The target is the flagellar protein FliT from Bacillales.

Target sequence: MSVDDYLDLLNYAKAINDGQWQADIIERLKNLPAASAQKQREESVRELWVQFDDVNAVLVELFNKLRENEPTEDQNSLKEKIWELKLERIRLAKRIQSKYIGIR

Starting nanobody (the binder, numbered sequentially rather than by an antibody scheme): QVQLVESGGGLVQPGGSLRLSCAASGFTLSDYDNYWVRQAPGKGPEWLSHMEGDNGDTKYTDSVKGRFTISRDNAKNTLYLQMNSLKPDDTAVYYCVAAKSLYSFMDYWGQGTQVTVSS

Backbone model:
């Protein structure tokens, strides 16, 4: 459970005036290991999103080149790269989804 | 719900044959260009075969030409890859792909099916 999850629970416990639950949540927050595990998970997902955005940007660039260029041997090379990046894009999307789902 | 589901993969001896199937649901395969793509261990993906959606024209990469045959049964909304004279180098995960254009993100991919060619 992340720091953000605990803060959401604390806000809910305040809204229903559950003082004992508020105290329990505050104590758990004090005992979290410096949020380092939460921060590591967030940084890992952020790295995957950066890779995903990079792949998308390169794909857009290659799409534009393919539309503008005449058919040549360079066109076949561009198409091969596009296939590589499309598969990588799908794998990154699945890895990102698994981080939010936690199992798959 | 849009889905492509590959099947028919498995373990086969060199020189053997397999037929892969790719069943589409939620859309019509013949409205899209259809592809078979594979990825061998430690390598990038390789485009193998293409069937144009509107006219059914087929193309093959040189490494599979004469050995592999792409076909489609529009009534069953299913794409096939008949693979003959299989070699250990054909060992890979095989993907079915339906795309409106290579120039866009409008493509659907199956989960992949493993083909292993080993004695």
């Amino acid at each position: 459970m992340s720091v953000d999850d605990y803060l959401d629970l604390l806000n809910y416990a305040k809204a229903i005036n559950d003082g004992q639950w508020q105290a329990d949540i505050i104590e758990r927050l004090k005992n979290l290991p410096a949020a380092s595990a939460q921060k590591q998970r967030e940084e890992s997902v952020r790295e995957l999103w950066v890779q995903f955005d990079d792949v998308n940007a390169v794909l857009v660039e290659l799409f534009n080149k393919l539309r503008e260029n005449e058919p040549t041997e360079d066109q076949n090379s561009l198409k091969e790269k596009i296939w590589e990046l499309k598969l990588e894009r799908i794998r990154l999307a699945k890895r990102i989804q698994s981080k939010y789902i936690g199992i798959r | 719900q849009v889905q492509l589901v590959e099947s028919g993969g498995g373990l086969v001896q060199p020189g053997g044959s397999l037929r892969l199937s790719c069943a589409a649901s939620g859309f019509t395969l013949s409205d899209y260009d259809n592809y078979w793509v594979r990825q061998a261990p430690g390598k990038g993906p390789e485009w193998l075969s293409h069937m144009e959606g509107d006219n059914g024209d087929t193309k093959y990469t040189d490494s599979v030409k004469g050995r592999f045959t792409i076909s489609r049964d529009n009534a069953k909304n299913t794409l096939y890859l008949q693979m003959n004279s299989l070699k250990p180098d054909d060992t890979a995960v095989y993907y079915c792909v339906a795309a409106k254009s290579l120039y866009s993100f409008m493509d659907y991919w199956g989960q992949g099916t493993q083909v292993t060619v080993s004695s």

Every structure and binding outcome here is computed, not measured.

## Design 1: positions 102, 103 and 107

With L to W at position 102, Y to Q at position 103 and D to Q at position 107, all in the binder's CDR3, predicted affinity is reduced. These replacements enlarge one hydrophobic side chain, remove a ring and neutralize a charge. Neither this design nor the starting nanobody docks reliably, so contacts cannot explain the difference. The starting sequence remains the parent, the best design so far.

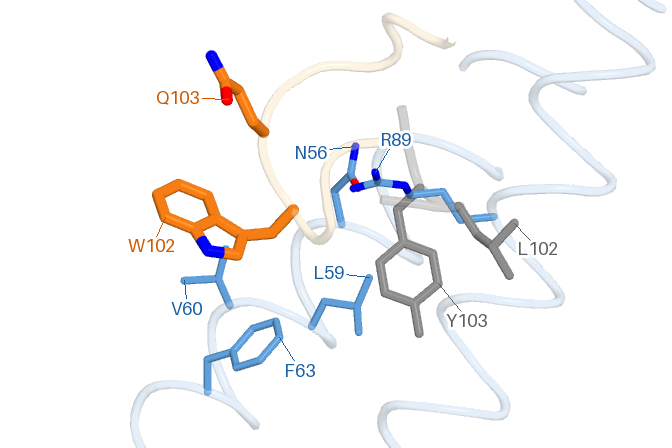
L to W at 102 and Y to Q at 103, with the old binder laid onto the new pose near target N56, F63 and R89; old side chains are gray, new ones orange and target residues blue. The close-ups each come from a single predicted structure, whose polar contacts are dashed; the text follows the consensus of the predictions, so the two can differ.

## Design 2: positions 35, 101 and 102

The form with Y to M at position 35 in CDR1, plus S to T at position 101 and L to T at position 102 in CDR3, is predicted to grip the target less tightly. It trades a ring for a flexible chain and adds two beta-branched residues. Its placement is again uncertain, and no single replacement can be blamed.

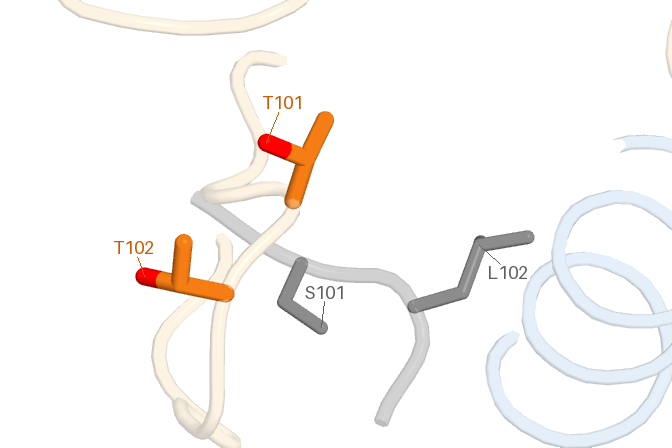
L to T at 102 and S to T at 101, with the old binder laid onto the new pose and no target residue close enough to draw.

## Design 3: position 105

F to K at position 105 probably makes a worse binder, going by the prediction. A hydrophobic CDR3 ring becomes a flexible, positively charged chain. Losing nonpolar surface could be the cost, but there is no dependable interface on which to check that.

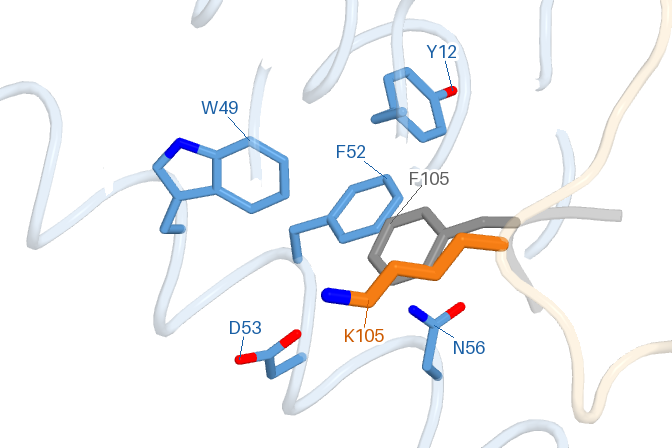
F to K at 105, with the old binder laid onto the new pose near target Y12, W49 and F52.

## Design 4: position 35

I'd call Y to R at position 35 a predicted loser for binding. Arginine puts a positive charge where CDR1 had an aromatic ring. The model settles on a binding mode for neither version, so the cause stays open and the parent is unchanged.

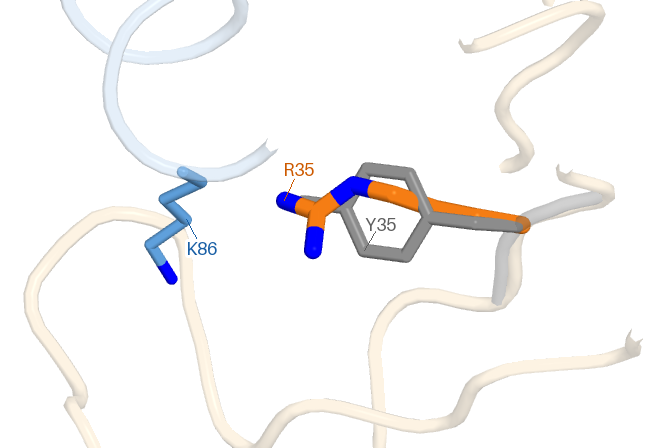
Y to R at 35, with the old binder laid onto the new pose near target K86.

## Design 5: position 35

For Y to W at position 35, predicted binding improves. Where the tyrosine version had no reliable placement, the binder now settles against the target's helices, with its W35 resting on target W83. My inference is that the broad indole gives this target tryptophan a better nonpolar partner than tyrosine, methionine or arginine does. This design becomes the parent.

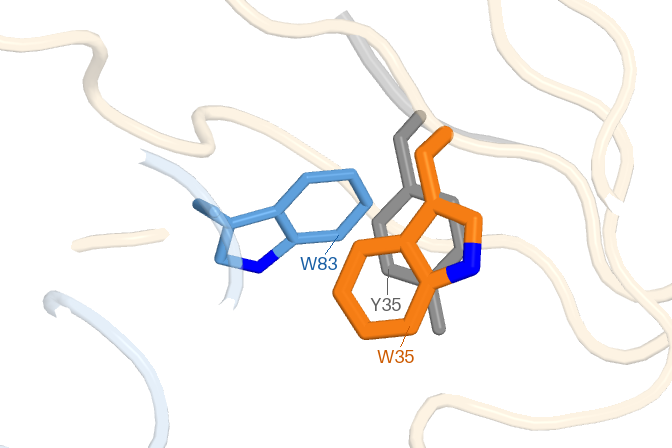
Y to W at 35, shown with target W83.

## Design 6: position 97

The variant with V to I at position 97 behaves as a compromised binder in the model. In the parent, this CDR3 valine touches target W83, as the binder's W35 does. Isoleucine adds just one carbon, yet the complex is no longer well defined, which suggests little spare room beside the target's ring.

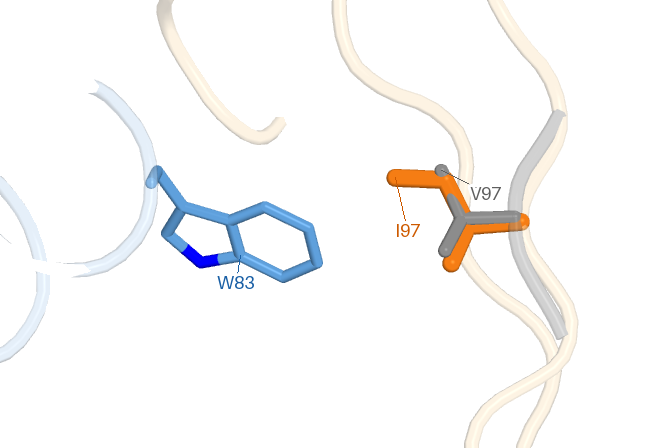
V to I at 97, laid onto the parent's pose beside target W83.

## Design 7: position 107

After D to K at position 107, predicted affinity is sharply reduced. The parent's CDR3 aspartate lies against target K86 and forms a salt bridge with it, whereas the lysine variant has no reliable placement. Reversing the charge probably turns an attraction into a repulsion.

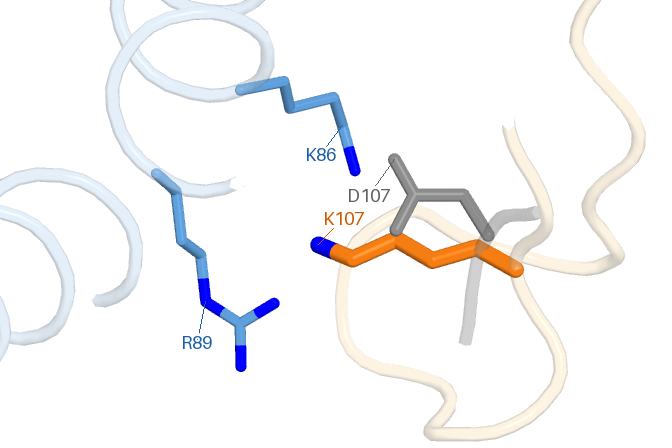
D to K at 107, laid onto the parent's pose near target K86 and R89.

## Design 8: position 105

The form with F to W at position 105 is expected to hold the target less tightly. The parent's F105 sits among target N56, L59, V60, F63 and R89, a patch with a hydrophobic center and polar edges. With tryptophan the docking becomes uncertain, perhaps because the larger ring does not fit there.

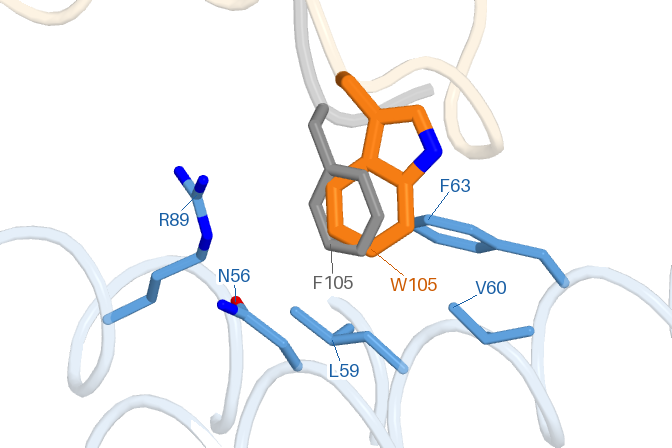
F to W at 105, laid onto the parent's pose among target N56, L59, V60, F63 and R89.

## Design 9: positions 97, 102 and 105

V to P at position 97, L to P at position 102 and F to L at position 105 together give what is predicted to be a much worse binder. In the parent, V97 meets target W83, L102 touches target L66, K79 and W83, and F105 covers the patch around target F63. No dependable complex remains. Two prolines could well distort CDR3, since proline restricts the backbone and lacks an amide hydrogen, but the replacements cannot be judged separately.

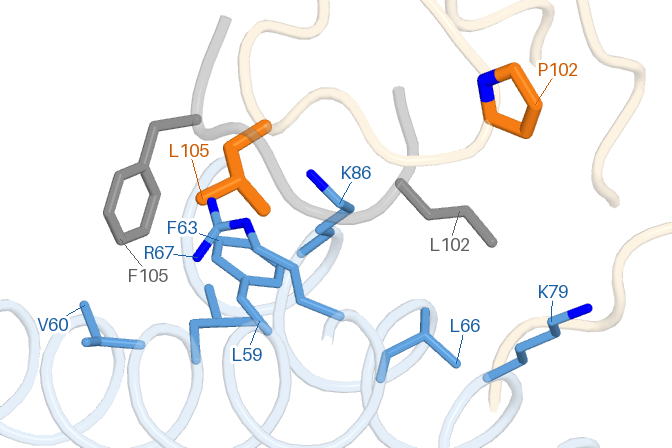
F to L at 105 and L to P at 102, laid onto the parent's pose near target L59, F63, L66 and K79.

## Design 10: position 97

I'd put V to W at position 97 down as a loss for predicted binding. Valine's contact with target W83 gives way to an unresolved binding mode. Although tryptophan suits the binder's position 35 against the same target residue, position 97 seems to lack the space, in line with the isoleucine result.

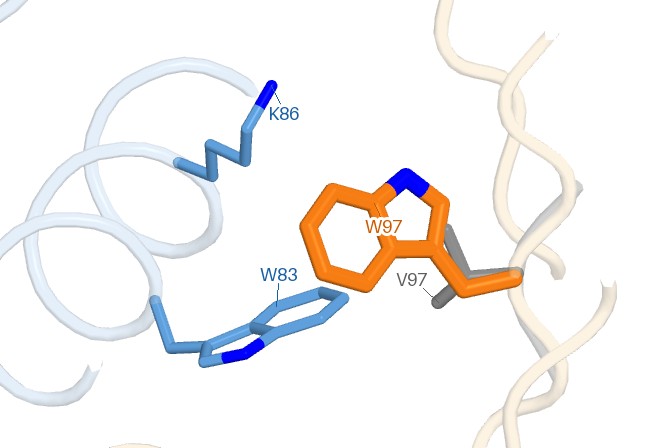
V to W at 97, laid onto the parent's pose near target W83 and K86.

## Design 11: positions 102, 103 and 105

With L to I at position 102, Y to N at position 103 and F to R at position 105, modelled binding worsens. The parent's Y103 lies against target F63, L66 and R67, and its backbone hydrogen-bonds to R67. The variant reshapes or removes nonpolar surface at all three positions and cannot be placed with confidence. Arginine at 105 may be a poor match for the hydrophobic patch and nearby target R89, though it is not isolated here.

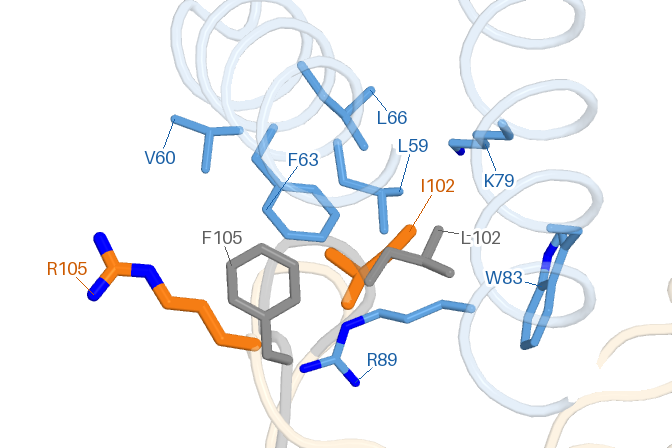
L to I at 102 and F to R at 105, laid onto the parent's pose near target F63, L66, W83 and R89.

## Design 12: position 103

The variant with Y to R at position 103 comes out as a weaker binder in the prediction. Tyrosine's contacts with target F63, L66 and R67 are replaced by no clear arrangement. A plausible reason is that the new positive charge would sit beside the target's own R67.

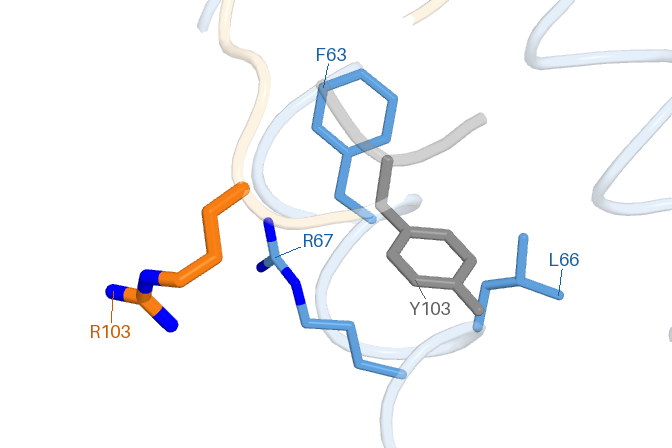
Y to R at 103, laid onto the parent's pose near target F63, L66 and R67.

## Design 13: position 97

Following V to L at position 97, computed affinity is lower. Leucine is hydrophobic like valine but reaches farther, and the docking that held valine against target W83 is no longer secure. Isoleucine, tryptophan and leucine all point toward a size limit here.

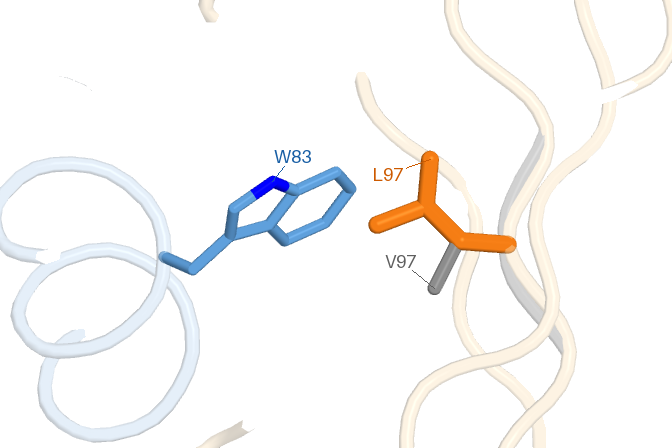
V to L at 97, laid onto the parent's pose beside target W83.

## Design 14: position 104

The form with S to K at position 104 has a looser predicted grip. The parent's CDR3 serine hydrogen-bonds to target K86 through the backbone, and the variant docks unreliably. Lysine could in principle keep a backbone bond, so the contact alone doesn't explain this. Extra bulk or positive charge near a basic surface may be responsible.

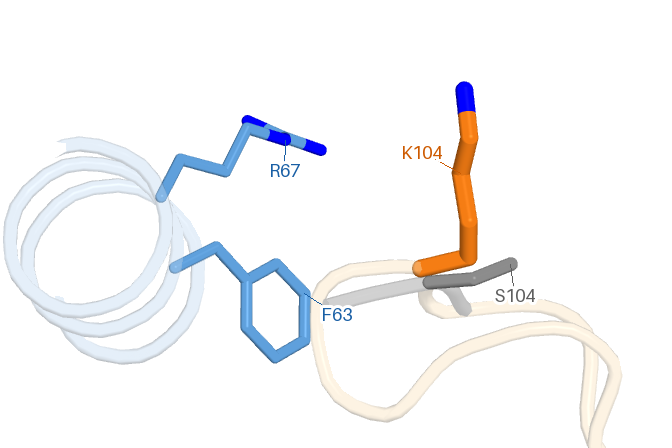
S to K at 104, laid onto the parent's pose near target F63 and R67.

## Design 15: position 105

F to Y at position 105 is probably a change for the worse in predicted binding. Only a hydroxyl is added, but the parent's fit against target L59, V60, F63 and their neighbors is no longer reliably reproduced. Taken with tryptophan and the basic residues, this suggests a site that dislikes added size or polarity.

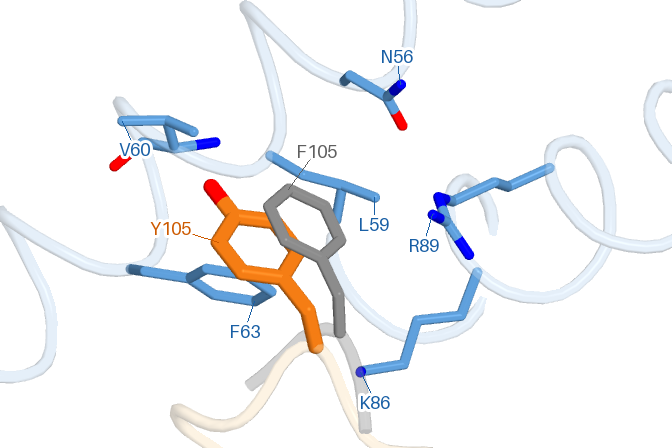
F to Y at 105, laid onto the parent's pose near target L59, V60, F63 and R89.

## Design 16: position 102

I'd call L to F at position 102 a big winner for predicted binding. Leucine touches target L66, K79 and W83. Phenylalanine keeps those contacts, also reaches target I82 and K86, and gains a backbone hydrogen bond to K86.

The flat ring probably fills the space between these hydrophobic residues and lysine stems more completely. That need not mean bigger is always better: tryptophan here was part of a worse design, though with other replacements and before W35 was present. The design carrying W35 and F102 becomes the parent.

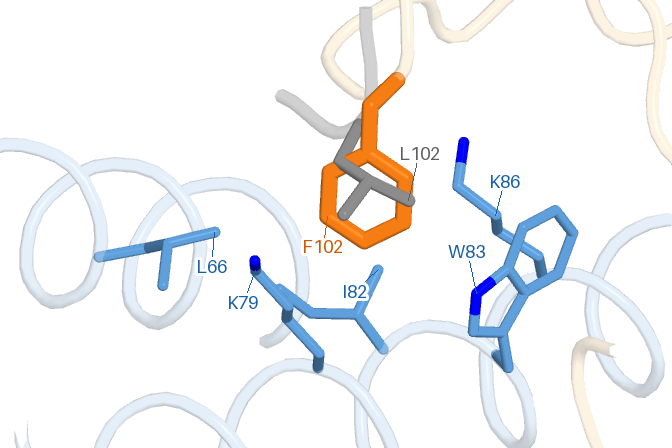
L to F at 102, shown with target L66, K79, I82, W83 and K86.

## Design 17: positions 97, 104 and 107

For V to L at position 97, S to N at position 104 and D to S at position 107, predicted binding worsens greatly. The parent uses V97 against target W83, while S104's backbone hydrogen bond and D107's salt bridge both engage target K86. The variant has no trustworthy placement. Leucine at 97 was already unfavorable alone, and serine cannot form the salt bridge, but each replacement's share is unknown.

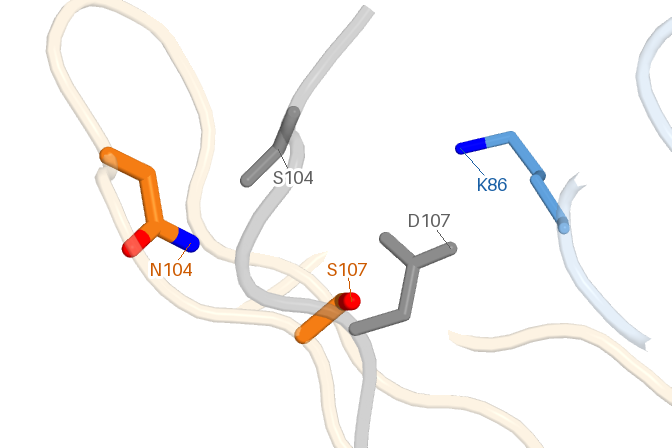
D to S at 107 and S to N at 104, laid onto the parent's pose near target K86.

## Design 18: positions 57, 103 and 105

The variant with D to N at position 57, Y to D at position 103 and F to L at position 105 behaves as an improved binder in the model. Position 57, in CDR2, makes no consistent target contact before or after. D103 gives up tyrosine's contact with target L66, stays against F63 and R67, and forms both a salt bridge and a backbone hydrogen bond with R67. L105 loses target V60 but keeps N56, L59, F63 and R89, including a backbone hydrogen bond to R89.

Elsewhere, the binder's Q39 and Y95 now touch target L87, and its D107 gains a salt bridge to target R89. Charge pairing at 103 is an appealing explanation, given how arginine fared there, but no replacement is tested alone. All three are kept.

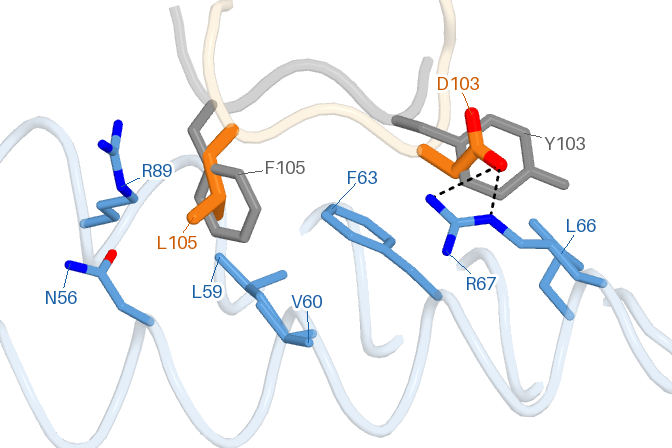
F to L at 105 and Y to D at 103, shown with target N56, L59, F63, R67 and R89.

## What the target wants

Design 18 is the best overall, with far better predicted binding than the start, although confidence in its interface is only moderate. It carries W35, N57, F102, D103 and L105.

Final sequence: QVQLVESGGGLVQPGGSLRLSCAASGFTLSDYDNWWVRQAPGKGPEWLSHMEGDNGNTKYTDSVKGRFTISRDNAKNTLYLQMNSLKPDDTAVYYCVAAKSFDSLMDYWGQGTQVTVSS

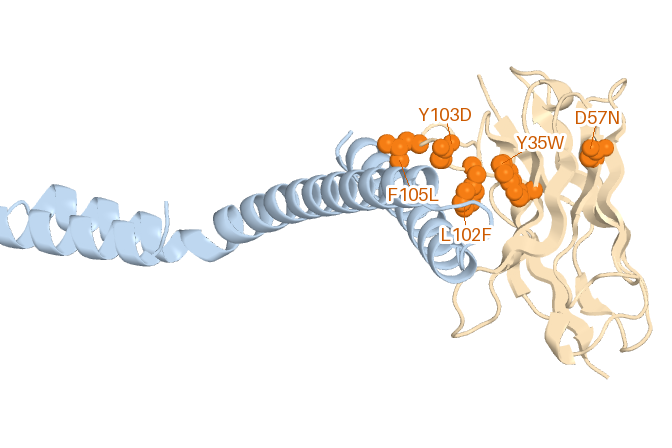
The whole final complex, with the target pale blue, the binder pale orange and side chains that differ from the start as orange spheres.

The predictions favor a binder that surrounds target W83 with closely fitting hydrophobic side chains: tryptophan at 35, a compact valine at 97 and phenylalanine at 102. The replacements at 35 and 102 each help on their own. The binder's framework completes this surface, with V37, P45, W47 and W109 also touching target W83, and Q39 and Y95 meeting target L87 and hydrogen-bonding to R91. These framework positions were never varied, so their preferences are untested.

Around the hydrophobic center, the target presents positive charges, and the predictions favor acidic partners: binder D107 for target K86 and R89, and binder D103 for target R67. Position 104 does best as the small serine, with its backbone bonded to target K86. Position 105 suits a moderately sized nonpolar residue against target L59 and F63, either phenylalanine or, within the final combination, leucine.

The modelled results argue against positive charge at binder positions 35, 103, 104, 105 and 107, anything larger than valine at 97, and tyrosine or tryptophan at 105. Prolines in CDR3 also look risky, though they appear only in a combined replacement.